The target is the MAGE domain of mouse melanoma-associated antigen B16: VDGKVDFLVNYMLYKYQVKEVMSMNDIMTLIVREDEDRFHEILMRASERMEMVFGLDVKEVDPINHCYALFIKLGLTYDGMRNDEYSFPKTGLLILILGVVFMKGNRATEEEIWEVLNPMGIYAGMTHFMFGDPRELITDEFVREQYLEYQPIANSDPIQYEYVWGLRAKAETSKMRVLEFVAKVHGSDPTVFLSQYEEA

The starting nanobody, numbered sequentially rather than by an antibody scheme: DVQLVESGGGLVQAGGSLRLSCAASGFSISEYYMYWGRQAPGKGREWVSGIFPVPGITAYAKSVKGRFTISRDNAKNTLYLQMNNLKPEDTALYYCARQSFGYGGYPYWGQGTQVTVSS

Predicted starting complex, target first:
């Protein structure tokens, strides 16, 4: 089952790249095969990974013929995909960073961002197989796409920088939807924020 | 029991070629995203090239695109990296990895094989 979940995730990434829908019959034939009674488990677990890692929702778009498609999560209009190269969707990382900014009081220092990303295997000084240069992606691309603003902290010495939500993030999504996503990635109930409040 | 064993490294002059192999056991490489990474002295790990299980689409880091070719032989359960037009900056410990897509998951990877490119 575990290998079949990974296989399905890879198949979904391919289908998203080529902009094709996926049929239940193809998934059963190519990936699930002899494990028919576990189809829903495999689909659910693959869908959760698509959501949490890549920021894509898997939806049944033809319930009669049981076809599925992938959609950018939370109403966002960005996935970071390039049309002339095979690449990985960037939306999951974007939503995670938006969540961190929200949870840190609507701004987060660069250090606070890396404290969250480092345990997940994402480091400023190391290329990542999905994200390339993660600092460049966050500091340059997400800012250029207007999801983040990267600005100096007033009166800091030496000068330090912080992230806030950009206008595109504010227009496209909500703090509650982002909080729910972050709770899933962290492995916690969305009420973790309320627990911190109660402890304070 | 998952194992990955790299081989094929060595010393080669700049402009030369090497072919690395990664023999996998305990799982089928046909079902996983597999990749090669490298670690140069005093530097962090760097992703080099990956191959998807279906339909076998490949991806490359900018620094090696056009020079390196990733491939696999599912019957031998073996991953390959053909490295052409090698440069001194390609000197590193090269390792293969099996990756599941998830935050906080660590890849399975082997001991690596040393590639040294002399000027």
């Amino acid at each position: 089952v575990d290998g079949k979940v990974d296989f399905l995730v890879n198949y979904m990434l391919y289908k998203y790249q080529v902009k094709e829908v996926m049929s239940m019959n193809d998934i059963m034939t190519l990936i699930v095969r002899e494990d028919e009674d576990r189809f829903h488990e495999i689909l659910m677990r693959a869908s959760e990974r698509m959501e949490m890692v890549f920021g894509l929702d898997v939806k049944e778009v033809d319930p009669i013929n049981h076809c599925y498609a992938l959609f950018i999560k939370l109403g966002l209009t960005y996935d970071g995909m390039r049309n002339d190269e095979y690449s990985f969707p960037k939306t999951g990382l974007l939503i995670l960073i938006l969540g961190v900014v929200f949870m840190k009081g609507n701004r987060a220092t660069e250090e606070e961002i890396w404290e969250v990303l480092n345990p997940m295997g994402i480091y400023a000084g190391m290329t990542h197989f999905m994200f390339g240069d993660p600092r460049e992606l966050i500091t340059d691309e997400f800012v250029r796409e207007q999801y983040l603003e990267y600005q100096p902290i007033a009166n800091s010495d030496p000068i330090q920088y912080e992230y806030v939500w950009g206008l595109r993030a504010k227009a496209e999504t909500s703090k509650m939807r982002v909080l729910e996503f972050v709770a899933k990635v962290h492995g916690s109930d969305p009420t973790v924020f309320l627990s911190q409040y109660e402890e304070a | 029991d998952v194992q990955l064993v790299e081989s094929g490294g060595g010393l080669v002059q700049a402009g030369g070629s090497l072919r690395l192999s990664c023999a996998a056991s305990g799982f089928s490489i046909s079902e996983y995203y597999m990749y090669w990474g490298r670690q140069a002295p005093g530097k962090g790990r760097e992703w080099v090239s990956g191959i998807f299980p279906v339909p076998g689409i490949t991806a490359y880091a900018k620094s090696v695109k056009g020079r390196f070719t990733i491939s696999r032989d599912n019957a031998k359960n073996t991953l390959y990296l053909q490295m052409n037009n090698l440069k001194p900056e390609d000197t590193a410990l090269y390792y293969c990895a099996r990756q599941s897509f998830g935050y906080g998951g660590y890849p399975y990877w082997g001991q690596g094989t040393q590639v040294t490119v002399s000027s």

All structures and effects on binding here are computed predictions, not measurements.

Assessed P55G in CDR2; the mutant is predicted to outperform the starting design, our first reference. Pro55 rests against target Tyr14, which glycine only grazes. Next door, binder Val54 picks up target Asn10 and Tyr11, while binder Phe101 trades target Asn10 and Leu13 for a backbone hydrogen bond to Asp6. Removing the rigid ring may let the loop settle differently. This mutant becomes the reference.

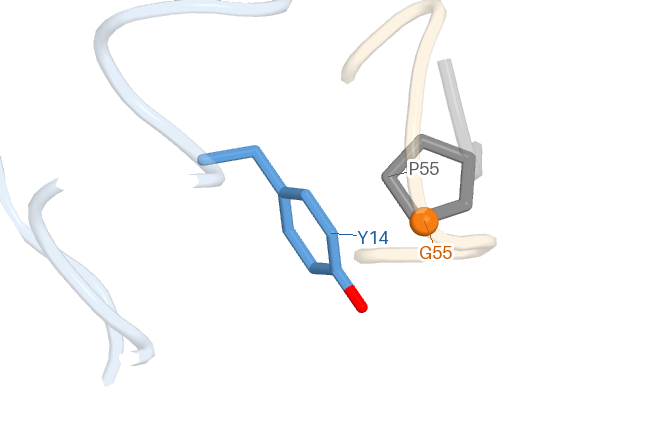
P55G beside target Tyr14, with the old side chain in gray, the new residue in orange and target residues in blue. Dashes in these pictures mark polar contacts in a single prediction; the text follows the consensus of the predictions, so the two can differ.

With P53L, S100D and G102S in place, the target is predicted to be engaged far worse than by the reference. Beforehand, Pro53 lies against target Phe7 and Asn10, Ser100 hydrogen-bonds to target Asp6, and Gly102 skims target Arg49. The mutant yields no reliable binding pose, so there are no new contacts to inspect. Placing a carboxylate beside Asp6 could be repulsive, but the swaps can't be judged separately. All are dropped.

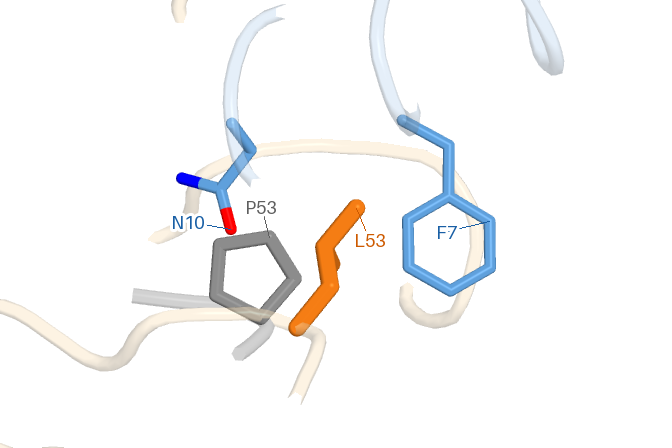
P53L with target Phe7 and Asn10.

With Y32K and V54L in place, the modelled binder appears to fall far short of the reference. In CDR1, Tyr32 lies over target Gly3 and Asp6, and lysine replaces that with a salt bridge to Asp6. Leu54 keeps valine's contacts with target Phe7, Tyr11 and Tyr14 but loses Asn10. The new charge pair apparently doesn't make up for the altered packing, and the reference stands.

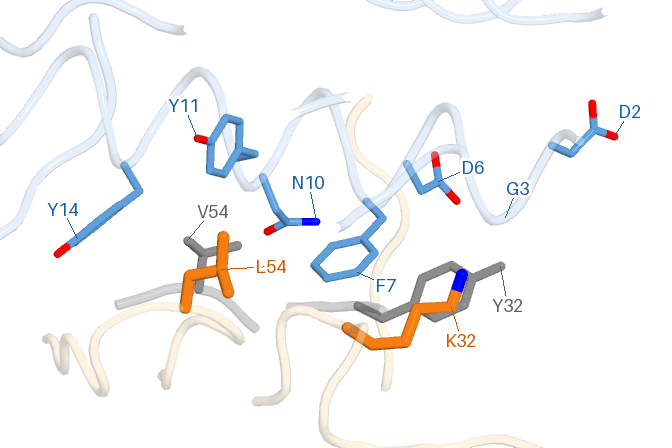
V54L and Y32K with target residues including Gly3, Asp6, Phe7, Asn10, Tyr11 and Tyr14.

Assessed Y33F with I57Y; the binder is predicted to underperform the reference. Phe33 in CDR1 still meets target Phe88 and Phe129, and Tyr57 in CDR2 adds target Tyr86 to isoleucine's contact with Tyr14. Elsewhere, binder Glu31 loses its salt bridge to target Arg33, and binder Ser100 its hydrogen bond to target Asp6. Those losses may outweigh the new hydrogen bonds made by CDR3. Neither swap is kept.

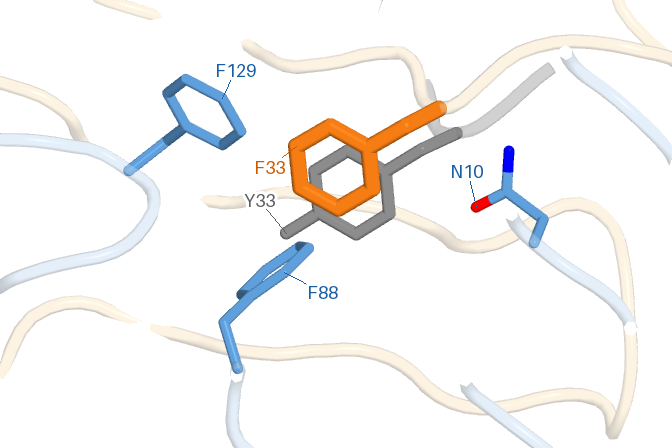
Y33F with target Asn10, Phe88 and Phe129.

With Q99L in place, computed engagement of the target is far worse than with the reference. Gln99, near the start of CDR3, sits against target Phe129. The leucine mutant can't be placed on the target with confidence, so the contacts don't explain the drop. Gln99 stays.

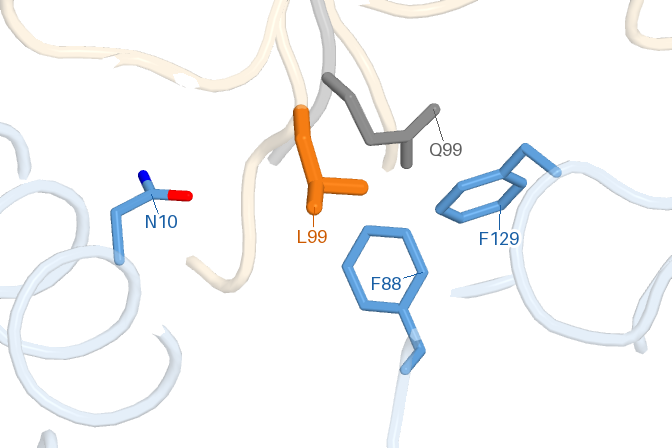
Q99L with target Asn10, Phe88 and Phe129.

With A59N in place, the binder appears to outbind the reference in the prediction. Ala59, at the end of CDR2, has no consistent partner, whereas asparagine brushes the target loop at Tyr86, Ser87 and Phe88. The nanobody also shifts on the target, so the benefit may come from the new seating as much as from these light contacts. Asn59 joins Gly55 in the reference.

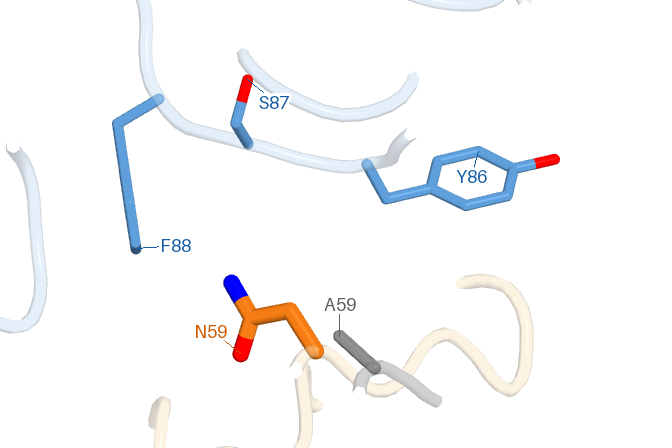
A59N with target Tyr86, Ser87 and Phe88.

Assessed Y33F, N59A and Y106K together; the binder is predicted to do far worse than the reference. Phe33 keeps target Phe88 and Phe129, but Ala59 lets go of the target loop. In the reference's new pose, CDR3 Tyr106 lies against target Gln196 and Tyr197 and makes a backbone-to-backbone hydrogen bond with Gln196. Lysine keeps none of this. The pose moves, and framework Trp47 loses its backbone pairing with target Thr127. Several losses could share the blame, and the mutant is discarded.

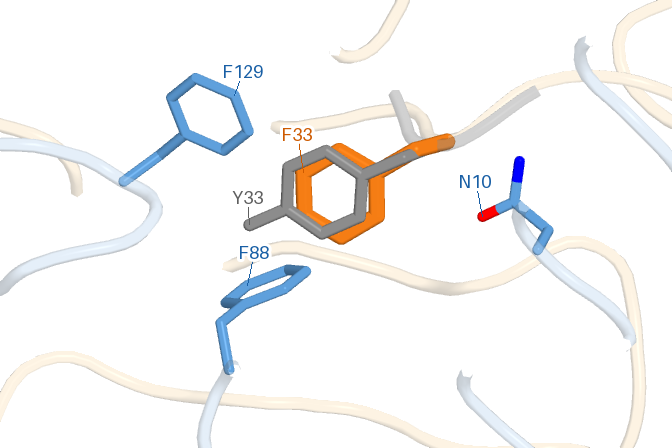
Y33F alongside target Asn10, Phe88 and Phe129.

With Y35I and I57F in place, the target is expected to be engaged worse than by the reference. Tyr35 in CDR1 reaches target Phe129, and the shorter isoleucine doesn't. Phe57 meets the same target Tyr14 and Tyr86 as Ile57. The lost aromatic contact is a plausible cause, although the pose also shifts and neither swap is tested alone. The reference is unchanged.

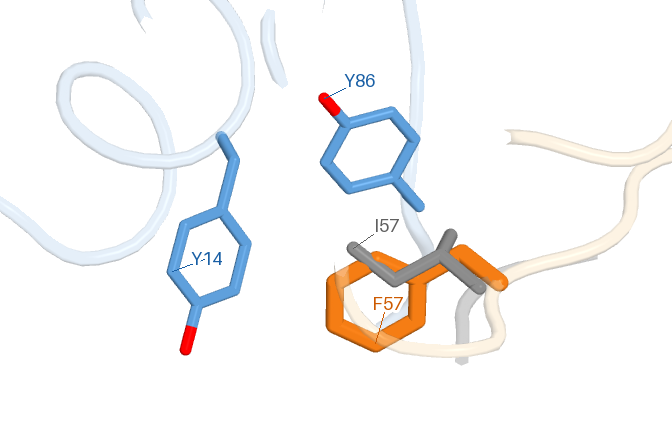
I57F with target Tyr14 and Tyr86.

With Y106S and P107E in place, the modelled binder appears to underperform the reference. Serine gives up Tyr106's hold on target Gln196 and Tyr197. Pro107 lightly touches that same pair, while Glu107 ends up grazing target Phe129 in a shifted pose. Binder Trp47 again loses its backbone pairing with target Thr127, suggesting that this end of CDR3 helps orient the whole domain. Both swaps are dropped.

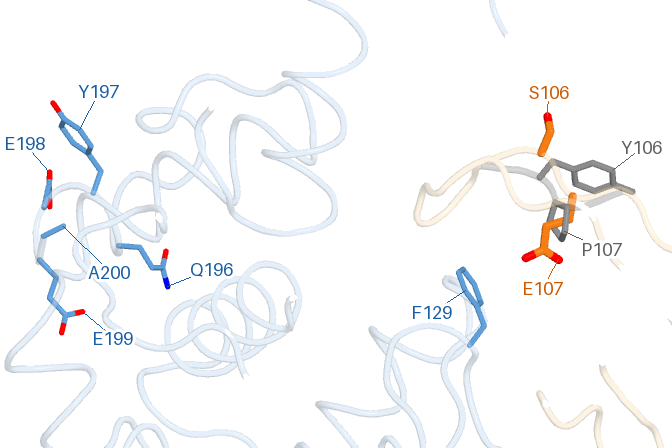
Y106S and P107E with target Phe129 and Gln196 through Ala200.

Assessed T58I; the binder is computed to underperform the reference. Thr58 in CDR2 only just reaches target Tyr86, and isoleucine finds no lasting contact. The pose shifts, the backbone pairing of binder Trp47 with target Thr127 goes, and binder Val54 leaves target Asn10 and Tyr11. Threonine probably matters indirectly, through the seating of the loop, and it stays.

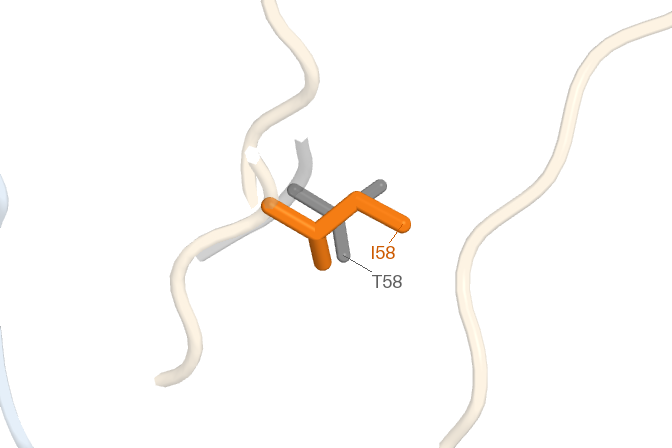
T58I, with no target residue close enough to be drawn.

With Y106H in place, predicted engagement is worse than with the reference. Histidine is aromatic too, yet it loses target Gln196 and Tyr197 and merely brushes target Pro119. The binder moves, and its Trp47 loses the hydrogen bonds to target Thr127. This swap isolates position 106, suggesting that the larger tyrosine ring helps hold the pose. Tyr106 is retained.

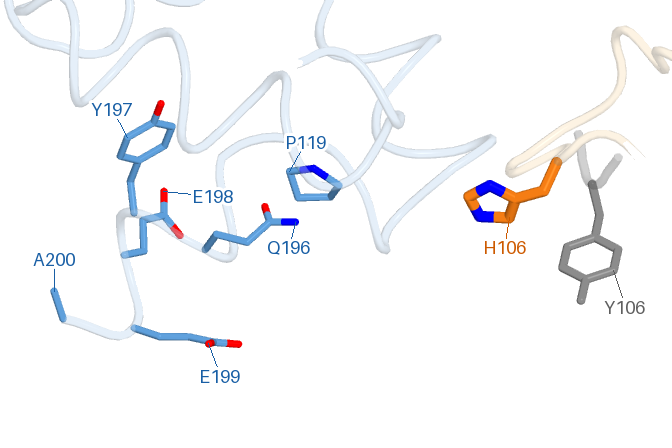
Y106H with target Pro119 and Gln196 through Ala200.

With P53A, V54F and G105S in place, the binder is predicted to outbind the reference. Ala53 keeps proline's contact with target Asn10 but releases Phe7. Binder Phe54 covers the same target Phe7, Asn10, Tyr11 and Tyr14 as valine, and a broad ring plausibly suits that aromatic helix face better. Ser105 loses glycine's faint touch on target Ser195 and Gln196, while binder Tyr33 gains a backbone hydrogen bond to target Asn10. No single swap can take the credit, and all three enter the reference.

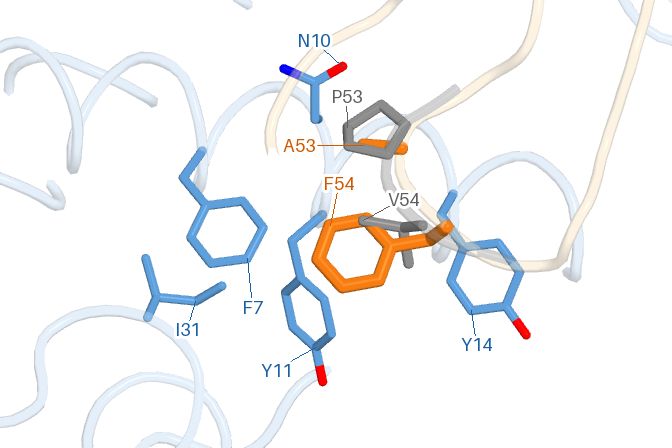
V54F and P53A with target Phe7, Asn10, Tyr11, Tyr14 and Ile31.

Assessed A53P, F54V and G102S; predicted binding falls far below the reference. Pro53 regains target Phe7, but Val54 keeps only Phe7 and Tyr14, and binder Tyr33 loses its hydrogen bond to target Asn10. Ser102 leans on target Arg49, where glycine had skimmed target Val53. This fits a preference for the Ala53 and Phe54 pair in CDR2, though G102S, now present in two poor mutants, may contribute. Nothing is carried forward.

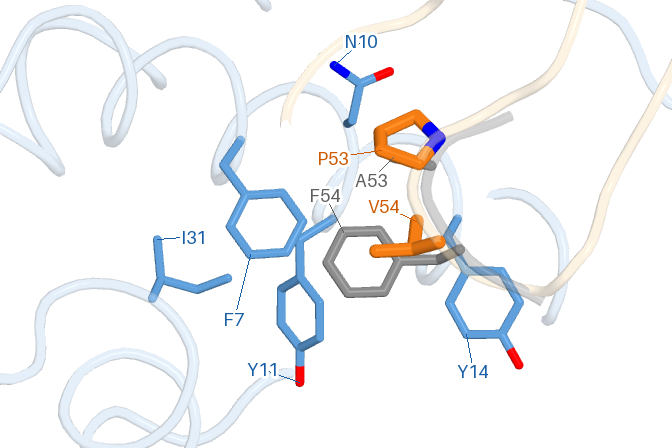
F54V and A53P with target Phe7, Asn10, Tyr11, Tyr14 and Ile31.

With S30Y, Q99I and F101L in place, the target is predicted to be engaged about as well as by the reference. Tyr30 in CDR1, like serine, hardly reaches target Phe7. Ile99 keeps target Phe129, so the earlier Q99L result is unlikely to reflect a simple need for polarity. Leu101 retains target Val9, Phe54, Phe88 and Phe129 and loses Leu13, which binder Phe52 picks up. That hydrophobic patch seems to accept an aliphatic side chain. The reference stays.

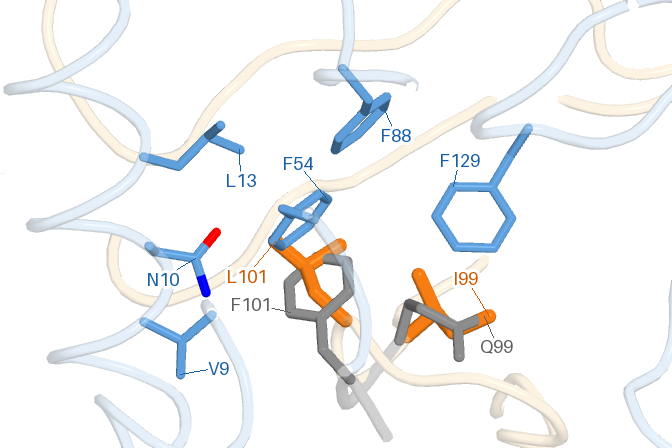
F101L and Q99I with target Val9, Asn10, Leu13, Phe54, Phe88 and Phe129.

With Y33V in place, the modelled binder appears to trail the reference by a wide margin. Tyr33 spans target Phe88 and Phe129 and makes the backbone hydrogen bond to Asn10, whereas valine keeps only Phe129. Binder Ala53 also comes away from target Asn10. A short, branched side chain probably can't bridge the two target loops, so Tyr33 remains.

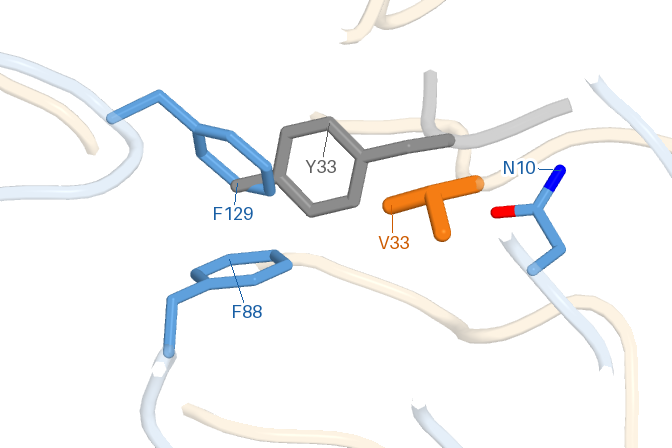
Y33V with target Asn10, Phe88 and Phe129.

Assessed Q99R with F101V; the binder is predicted to perform like the reference. Arg99 still lies against target Phe129. Val101 keeps target Phe54 and Phe88, loses Val9, Leu13 and Phe129, and gains a backbone hydrogen bond to target Arg49. Binder Tyr103 also finds target Met130 and Phe131, which may offset the smaller side chain. With no clear gain, neither swap is kept.

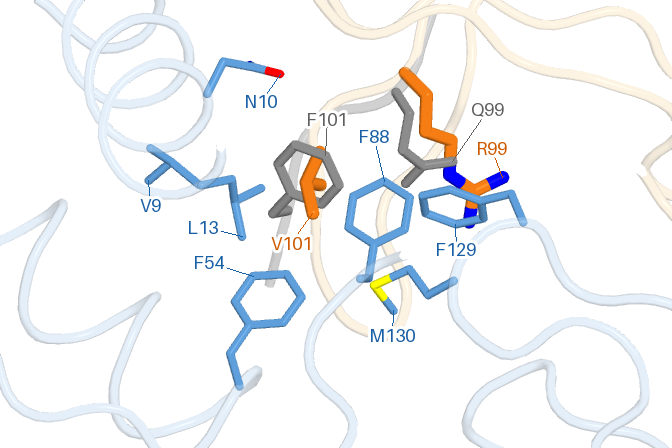
F101V and Q99R with target residues including Val9, Leu13, Phe54, Phe88, Phe129 and Met130.

With G102L and P107V in place, the target is predicted to be engaged better than by the reference. Gly102 only skims target Val53, while leucine lies along the target's first helix at Asp2, Val5 and Asp6. Pro107 has no stable contact in the reference, and valine settles against target Ser195 and Gln196. Binder Phe101 also regains its backbone hydrogen bond to target Asp6. Both swaps seem to put underused CDR3 positions to work, though their shares can't be separated, and both are kept.

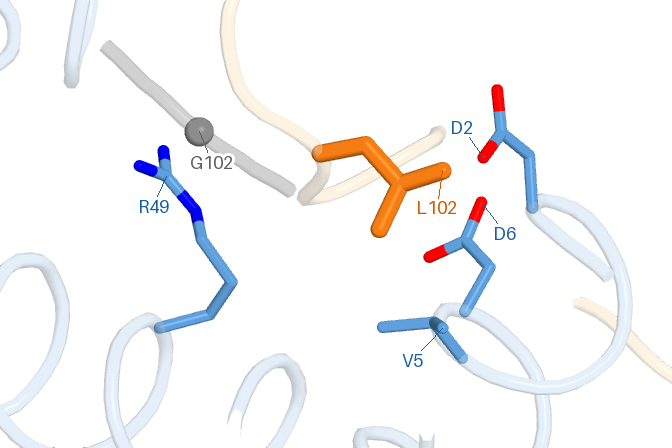
G102L with target Asp2, Val5, Asp6 and Arg49, the old binder laid onto the new pose.

That mutant is the best overall. It carries P53A, V54F, P55G, A59N, G102L, G105S and P107V, has a confidently modelled interface, and is predicted to bind far better than the starting design.

Its sequence: DVQLVESGGGLVQAGGSLRLSCAASGFSISEYYMYWGRQAPGKGREWVSGIFAFGGITNYAKSVKGRFTISRDNAKNTLYLQMNNLKPEDTALYYCARQSFLYGSYVYWGQGTQVTVSS

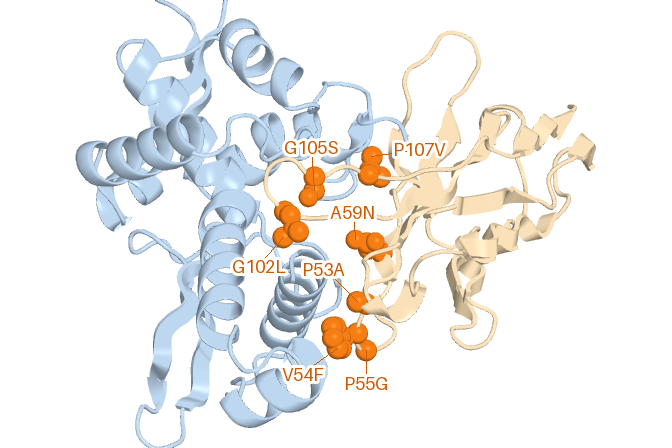
The whole final complex, with the target pale blue, the binder pale orange and side chains that differ from the start as orange spheres.

For this target, the predictions favor aromatic and hydrophobic coverage of two neighboring surfaces. Around target Phe88 and Phe129, they favor the binder's Tyr33, probably Tyr35, and a hydrophobic residue at 101 that also reaches target Phe54. Phenylalanine covers that patch most fully, although leucine and valine hold level when paired with Ile99 and Arg99, respectively. Along the target's first helix, they favor binder Ala53, Phe54 and Gly55 by the stretch from Phe7 to Tyr14, with binder Leu102 near the helix's start and Ser100 hydrogen-bonded to target Asp6.

Around that core, the favored designs keep binder residues that seem to set the pose: polar Thr58 and Asn59, Tyr106, and framework Trp47 paired with the backbone of target Thr127. In the best design, binder Val107 meets target Ser195 and Gln196, and binder Lys62 and Lys65 form salt bridges with target Glu136 and Glu85.

The predictions argue most directly against valine at 33, isoleucine at 58, histidine at 106 and a lone leucine swap at 99. Mutants with a new charge at 32, 100, 106 or 107, an aromatic at 57 or serine at 102 also fare poorly, though those swaps only ever appear alongside others.